Target, glutathione transferase: MSLQLVLLIKNIVGVSWKSVFTVDEKEREKNVAETYEGLQFLENEIKEKKFFGGEELGLVDITAVYVAYWIPLVQEIAGLELLTTEKFPNLYRWTQEFVNHPIVKESLPPRDPVFAFFKGRYEGLLASK

Starting antibody Fv, with heavy chain (HC) and light chain (LC) each numbered sequentially: VH: EVQLVESGGGLVQPGRSLRLSCTASGFTLSSYWMSWVRQAPGKGLEWVAEIYIKGTDYHTEYAESVKGRFTISRDDSKSIVYLQMNSLRTEDTALYYCTRVEGYFDEETIEFSHSMDVWGKGTTVTVSS VL: DIQMTQSPSSVSASVGDRVTITCRASQSVSLWFNWYQQKPGKAPKLLIYAASRLQSGVPSRFSGSGSGTDFTLTISSLQPEDFASYFCQQTWRYPKTFGGGTKVEME

The two are predicted to dock like this:
Amino acid sequence: MSLQLVLLIKNIVGVSWKSVFTVDEKEREKNVAETYEGLQFLENEIKEKKFFGGEELGLVDITAVYVAYWIPLVQEIAGLELLTTEKFPNLYRWTQEFVNHPIVKESLPPRDPVFAFFKGRYEGLLASK
Amino acid sequence: EVQLVESGGGLVQPGRSLRLSCTASGFTLSSYWMSWVRQAPGKGLEWVAEIYIKGTDYHTEYAESVKGRFTISRDDSKSIVYLQMNSLRTEDTALYYCTRVEGYFDEETIEFSHSMDVWGKGTTVTVSS
Amino acid sequence: DIQMTQSPSSVSASVGDRVTITCRASQSVSLWFNWYQQKPGKAPKLLIYAASRLQSGVPSRFSGSGSGTDFTLTISSLQPEDFASYFCQQTWRYPKTFGGGTKVEME
């Protein structure tokens, strides 16, 4: 897998993060738009395949775990609609199959502690405005 | 200056109770998770308990060795964290540290972790017949 | 529980020596891994977080490396103030376990 694809995937997660934790409305809108652009690229790449690697997990799937983990988390924190079945049906299906894979599930960070930490920071950010 | 000061340690008989306090200064306690870590004489470090923030209804976690006997709590208005220790045993003899938990996230590398970035000097609990 | 196995348990070294301490987790902890320094009679102090990132105020002679299960703390040129005990810690899963410690003492 190319370094460029890895950087693309990390950028998608980064801009999704900025869609939540940026106070400037114009910058938030820019980050939301960049998130959609990246997710659309991944939607096109996955198409109707079970995994990016085809019938089995490949290197792209392993790298894209950040999309399956972080984007649902940040959208829930802020009440945003980023990665949904309506907007990205094949990518959304992929996230569900991927995070529930037995090997993947053991390798993911613990969601509840991570969610709680960043939800608290988000609420603190809103209160300081 | 960021500071944690523990108090409430002492000498007690097995089966008795003690309440430890940790007074925080130099930072906003309500924005941080807090933990207790103990160190038996001449031994290593043992994580004991952790408490989250208000947005999680103050979720708590405990080491198995203290679960059901110890209760961590906090009063953010007073900047104090407590550890109520009931049914004390000789193996609870240790120096008890209050610690601040910090989260690290790098949106460019998509790295997250927790660490204990601030420690108090500790308060000694001795449980003996 | 995730067991954290440090080695060596102690090392005798001289000022100027390169010191390497290792820590192995019983299962992957990704980068949720820290190093702490504890001088006699003092509280632990965070040195390295996220496996390799240097805490503010910690001298650049300290470095951390590794991910997953195998981690290393290196002191490139030991100074007199570095004689202390060092502890690793994982924060990937509760309980947040520490290694047994490594005592670095003057030869």

Every structure and outcome here is a model's prediction, and none comes from an experiment.

## Design 1: LC 32 and LC 92

The LC takes two edits, W to L at position 32 and W to Y at position 92. The reference, for now the starting design, is predicted to remain the better binder. In it, LC W32 lies against target P109, P110 and V114, and LC W92 covers target S107, L108 and P109. The variant cannot be placed reliably on the target. Broad tryptophan rings probably suit this proline-rich stretch, though the cost cannot be assigned to either edit.

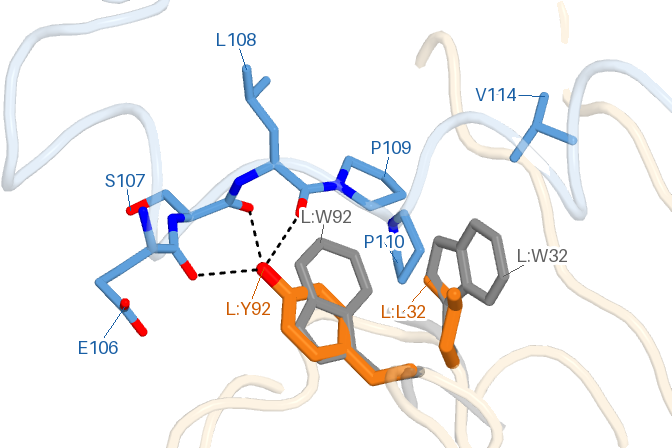
LC W to L at position 32 and W to Y at position 92 near target S107, L108, P109, P110 and V114, with old side chains gray, new ones orange and target residues blue. Here and below, any dashes link polar atoms that lie close in one sampled model; the discussion ignores those that don't recur across predictions.

## Design 2: LC 93

With R to S at LC position 93, the binder is predicted to lose affinity. LC R93, in CDR-L3, hydrogen bonds to the backbone of target L108, while the serine variant has no dependable bound structure. Serine gives up both reach and positive charge, and either loss could matter.

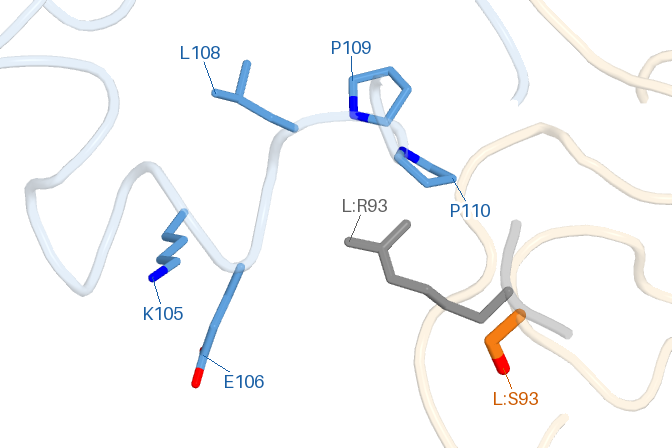
LC R to S at position 93, with target K105, E106, L108, P109 and P110.

## Design 3: HC 112

F to W at HC position 112 gives an interface that is likely worse than the reference's. HC F112, in CDR-H3, sits among target W70, V114, F117 and F118. Tryptophan is also aromatic, but its larger ring system may not fit this hydrophobic cluster. The variant's placement is too uncertain to confirm any crowding.

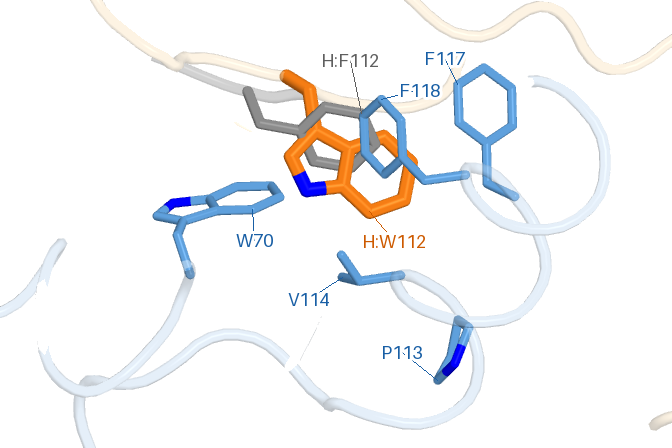
HC F to W at position 112, with target W70, V114, F117 and F118.

## Design 4: HC 55 and HC 110

If the HC takes G to A at position 55 and I to M at position 110, the reference is predicted to be far outperformed as a binder. HC G55, in CDR-H2, only grazes target E123, whereas A55 rests against target K119. In CDR-H3, HC M110 keeps isoleucine's contacts with target V13, Y66 and W70 and trades K10 for W17. Elsewhere, LC W92 and LC R93 pick up target P110, and LC W32 loses target P109.

Alanine adds a small packing surface, and flexible, unbranched methionine may settle more easily among aromatic rings. Either or both could account for the gain. Both edits carry forward in the new reference.

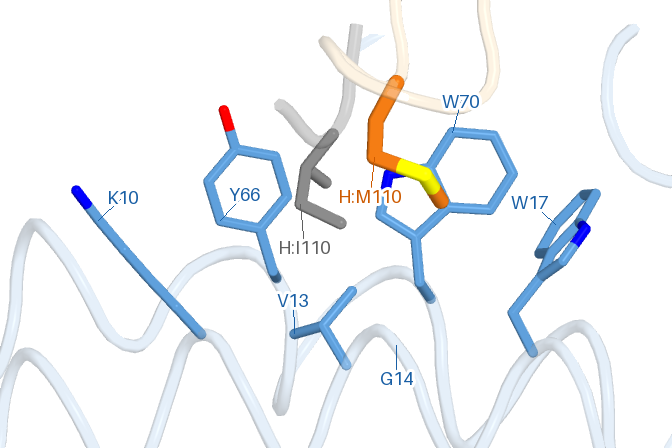
HC I to M at position 110, with target K10, V13, W17, Y66 and W70.

## Design 5: HC 52

The variant with Y to I at HC position 52 shows a large drop in predicted affinity. HC Y52, in CDR-H2, lies against target A116, and with isoleucine no convincing complex emerges. A flat ring may cover this helix surface better than a short, branched side chain, although the contact alone does not explain so large a loss.

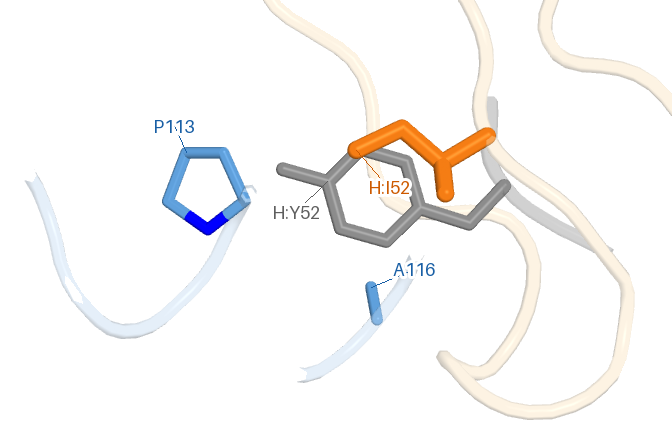
HC Y to I at position 52, with target P113 and A116.

## Design 6: HC 107 and LC 93

With E to T at HC position 107 and R to M at LC position 93, the modelled interface is far worse than the reference's. Before the edits, HC E107 only brushes target W17, while LC R93 hydrogen bonds to the target L108 backbone and leans on P110. The new contacts cannot be read with confidence. Methionine keeps much of arginine's length but lacks its charge and side-chain hydrogen bond donors. That fits design 2, but the HC edit may contribute too.

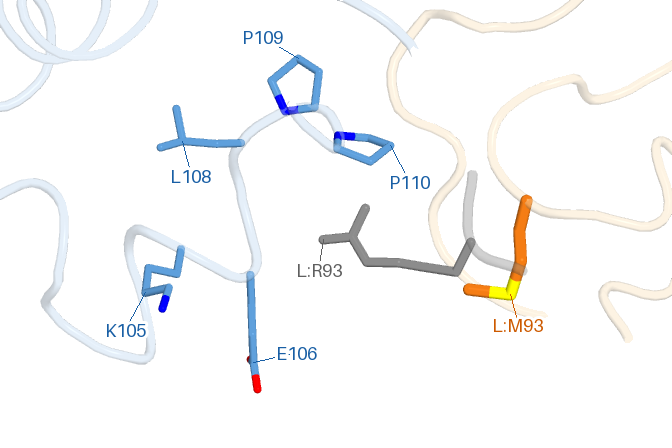
LC R to M at position 93, with target E106, L108 and P110.

## Design 7: HC 105

If F to V goes in at HC position 105, the reference is expected to be much the better binder. HC F105, in CDR-H3, meets the aromatic side chains of target W17, W70 and F118. The valine variant finds no well-defined position on the target. Valine is hydrophobic but probably too short to span these rings.

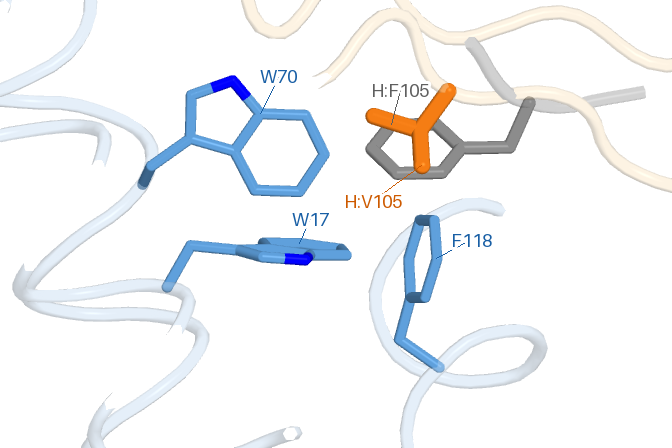
HC F to V at position 105, with target W17, W70 and F118.

## Design 8: HC 33

With W to T at HC position 33, the binder gains predicted affinity. HC W33, in CDR-H1, covers target P113, A116 and F117, whereas T33 just skims A116. Other contacts appear, however: HC Y52 with target D112, HC T56 with target F115, and HC H114 with target P113. LC R93 lets go of target P110.

Removing the bulky ring may let neighbouring loops settle onto the helix, which suggests that a side chain can touch the target widely and still hinder the overall fit. This design becomes the reference.

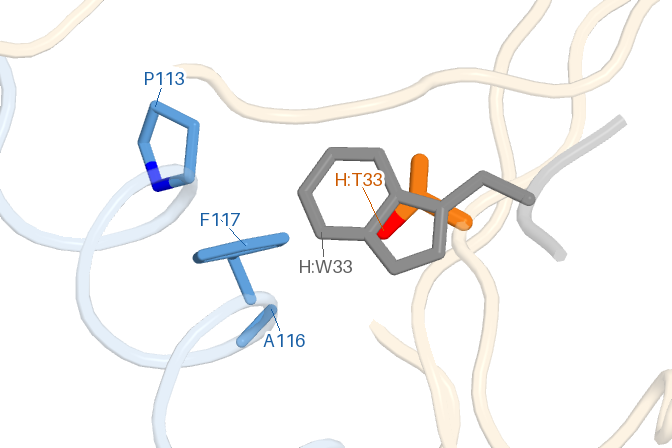
HC W to T at position 33, with target P113, A116 and F117.

## Design 9: HC 110

M to F at HC position 110 gives an interface likely about equal to the reference's. Here HC M110 contacts target V13, Y66 and W70. Phenylalanine keeps V13 and W70, loses Y66, and adds G14 and W17. The patch seems to accept either hydrophobic shape, and the reference keeps methionine.

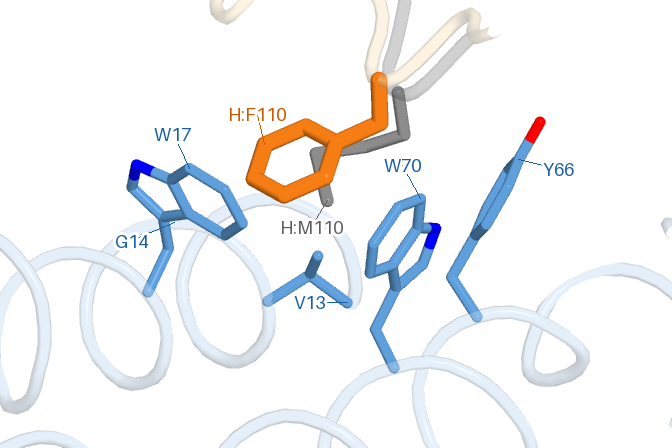
HC M to F at position 110, with target V13, G14, W17, Y66 and W70.

## Design 10: HC 114

If the HC takes H to L at position 114, the variant is predicted to bind better than the reference. Both side chains at this CDR-H3 position rest on target P113, but nonpolar leucine may be a better match for the proline ring than polar histidine. HC Y32 also gains contact with target R121, while LC W32 loses target P113. The edit is kept in the new reference.

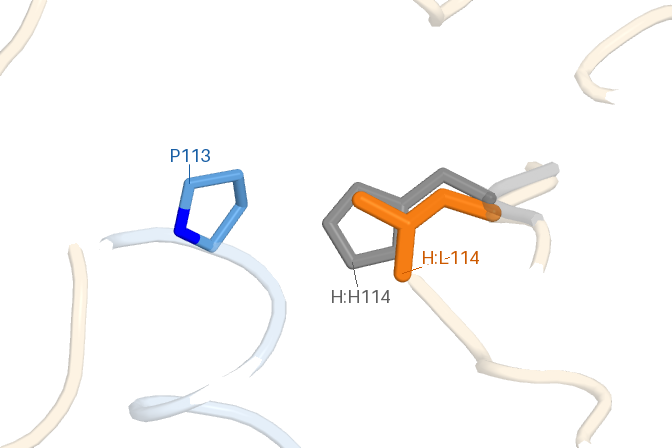
HC H to L at position 114, with target P113.

## Design 11: HC 57

The variant with D to N at HC position 57 roughly keeps its predicted affinity. Neither side chain at this CDR-H2 position touches the target consistently, which may be why removing the charge matters little. The contact between HC Y32 and target R121 disappears without evident cost. The reference is unchanged.

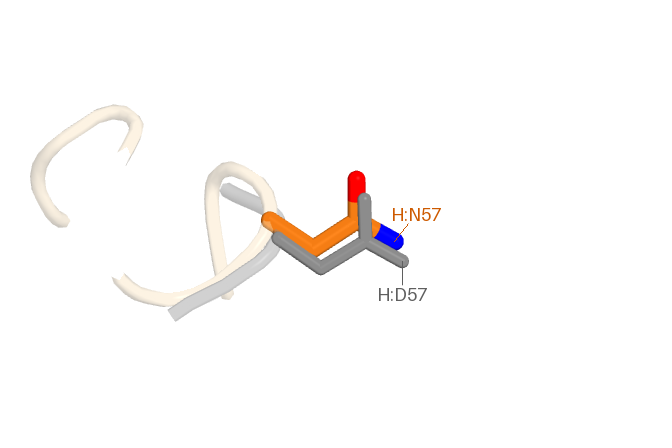
HC D to N at position 57, with no target residue near enough to draw.

## Design 12: HC 110

M to F at HC position 110, now alongside HC L114, gives an interface likely on a par with the reference's. Phenylalanine this time retains methionine's contacts with target V13, Y66 and W70 and adds K10. As in design 9, touching more residues brings no clear benefit, and methionine stays.

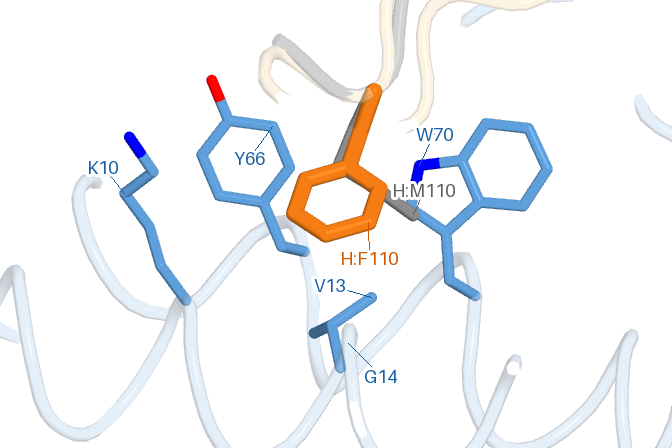
HC M to F at position 110, with target K10, V13, Y66 and W70.

## Design 13: HC 56

If T to R is made at HC position 56, the reference is expected to remain the stronger binder. HC T56, in CDR-H2, sits against target F115 and A116. Arginine keeps F115, loses A116 and forms salt bridges with target E76 and D112, but it also comes close to the positive charge of target R111. Repulsion and lost packing may outweigh the salt bridges, which often contribute little when exposed to water.

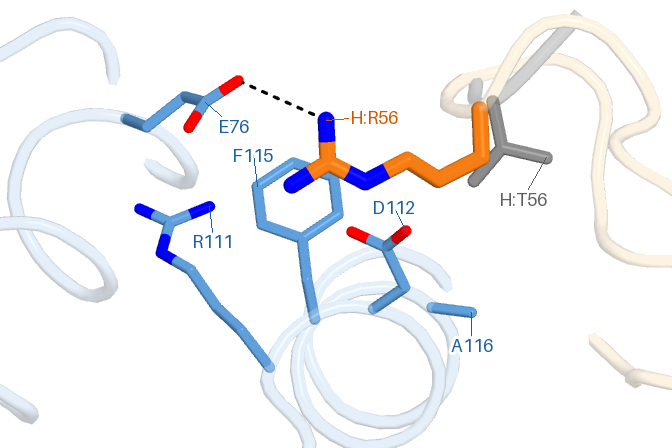
HC T to R at position 56, with target E76, R111, D112, F115 and A116.

## Design 14: HC 32

With Y to W at HC position 32, predicted affinity stays about the same. Either ring in this CDR-H1 position lies against target R121. With tryptophan, HC I53 loses target A116, HC E107 loses target W17 and HC M110 loses target W70. The contacts do not explain why these losses cost so little. The reference keeps tyrosine.

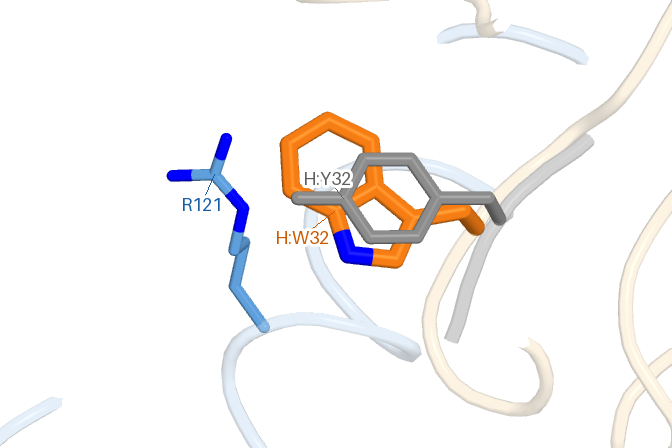
HC Y to W at position 32, with target R121.

## Design 15: HC 31 and HC 52

With S to P at HC position 31 and Y to I at HC position 52, the interface is likely worse than the reference's. HC S31 makes a backbone hydrogen bond to target R121, whereas P31 only grazes target A116 and G120. HC I52 keeps tyrosine's contacts with target D112 and P113 but loses A116, as does HC T56. Target R121 also loses its contact with HC Y32 and its salt bridge with HC E102, pairing with HC E107 instead.

Design 5 makes isoleucine a plausible cause, though it was tested on an earlier reference. Proline may also reshape CDR-H1 beside target R121.

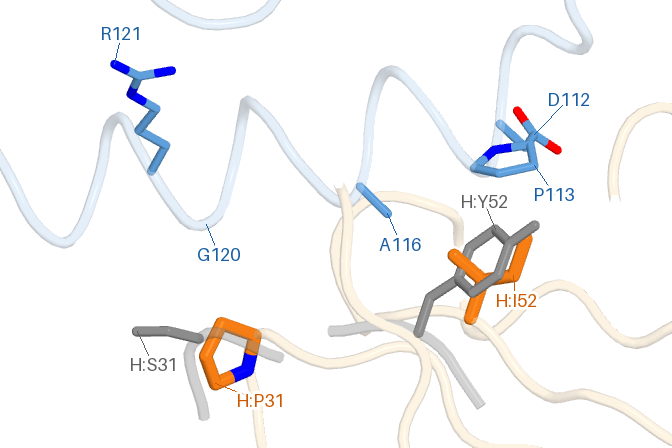
HC S to P at position 31 and Y to I at position 52, with target D112, P113, A116, G120 and R121.

## Design 16: LC 93

If the LC takes R to K at position 93, the variant is predicted to roughly match the reference as a binder. LC R93 hydrogen bonds to the backbones of target E106 and L108, while K93 makes no lasting target contact. Those bonds therefore seem dispensable here. Given the losses with serine and, in a paired edit, methionine, a long, positively charged side chain may be what matters. The reference keeps arginine.

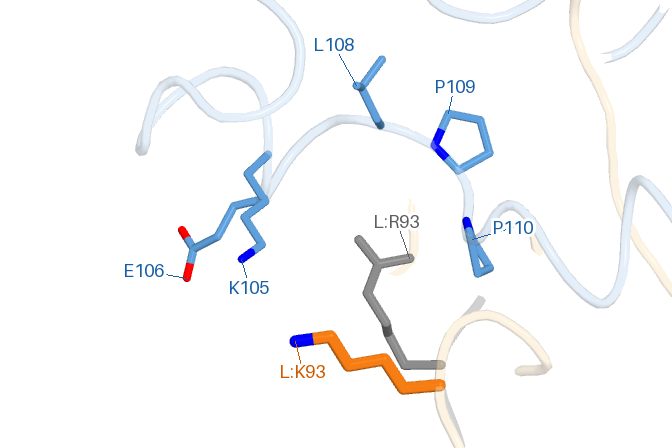
LC R to K at position 93, with target K105, E106, L108, P109 and P110.

## Final reference

Design 10 is the best overall, with predicted binding far better than the start's. It carries four HC edits: W to T at position 33, G to A at position 55, I to M at position 110 and H to L at position 114.

Final sequence: VH: EVQLVESGGGLVQPGRSLRLSCTASGFTLSSYTMSWVRQAPGKGLEWVAEIYIKATDYHTEYAESVKGRFTISRDDSKSIVYLQMNSLRTEDTALYYCTRVEGYFDEETMEFSLSMDVWGKGTTVTVSS VL: DIQMTQSPSSVSASVGDRVTITCRASQSVSLWFNWYQQKPGKAPKLLIYAASRLQSGVPSRFSGSGSGTDFTLTISSLQPEDFASYFCQQTWRYPKTFGGGTKVEME

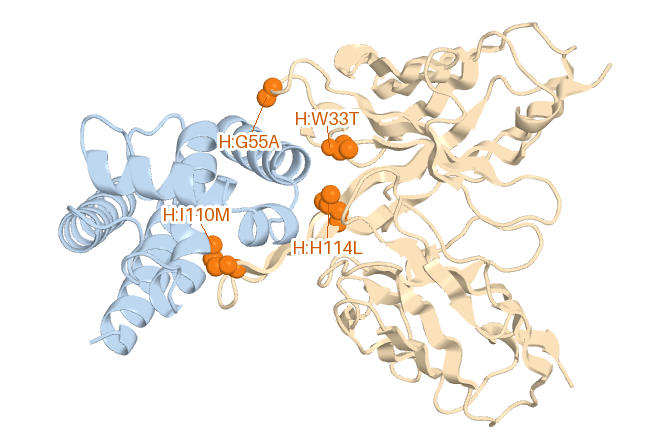
The whole final complex, with the target pale blue, the binder pale orange and side chains that differ from the start as orange spheres.

## What this target wants

The predictions favor a hydrophobic CDR-H3 against the patch formed by target V13, W17, Y66, W70, V114, F117 and F118. Phenylalanine suits HC 105 and HC 112, while HC 110 accepts methionine or phenylalanine. The advantage of methionine over isoleucine is seen only together with alanine at HC 55, beside target K119.

Along the target helix from D112 to R121, they favor tyrosine at HC 52, leucine at HC 114 and compact threonines at HC 33 and HC 56. Target R121 is met by the HC S31 backbone, the negative charge of HC E102 and either tyrosine or tryptophan at HC 32. Around target P109 and P110, they favor keeping the tryptophan pair at LC 32 and LC 92, with arginine or lysine at LC 93.

The predictions argue against trading the rings at HC 52 or HC 105 for short, branched side chains, placing tryptophan at HC 33 or HC 112, removing the positive charge at LC 93, or putting arginine at HC 56 beside target R111.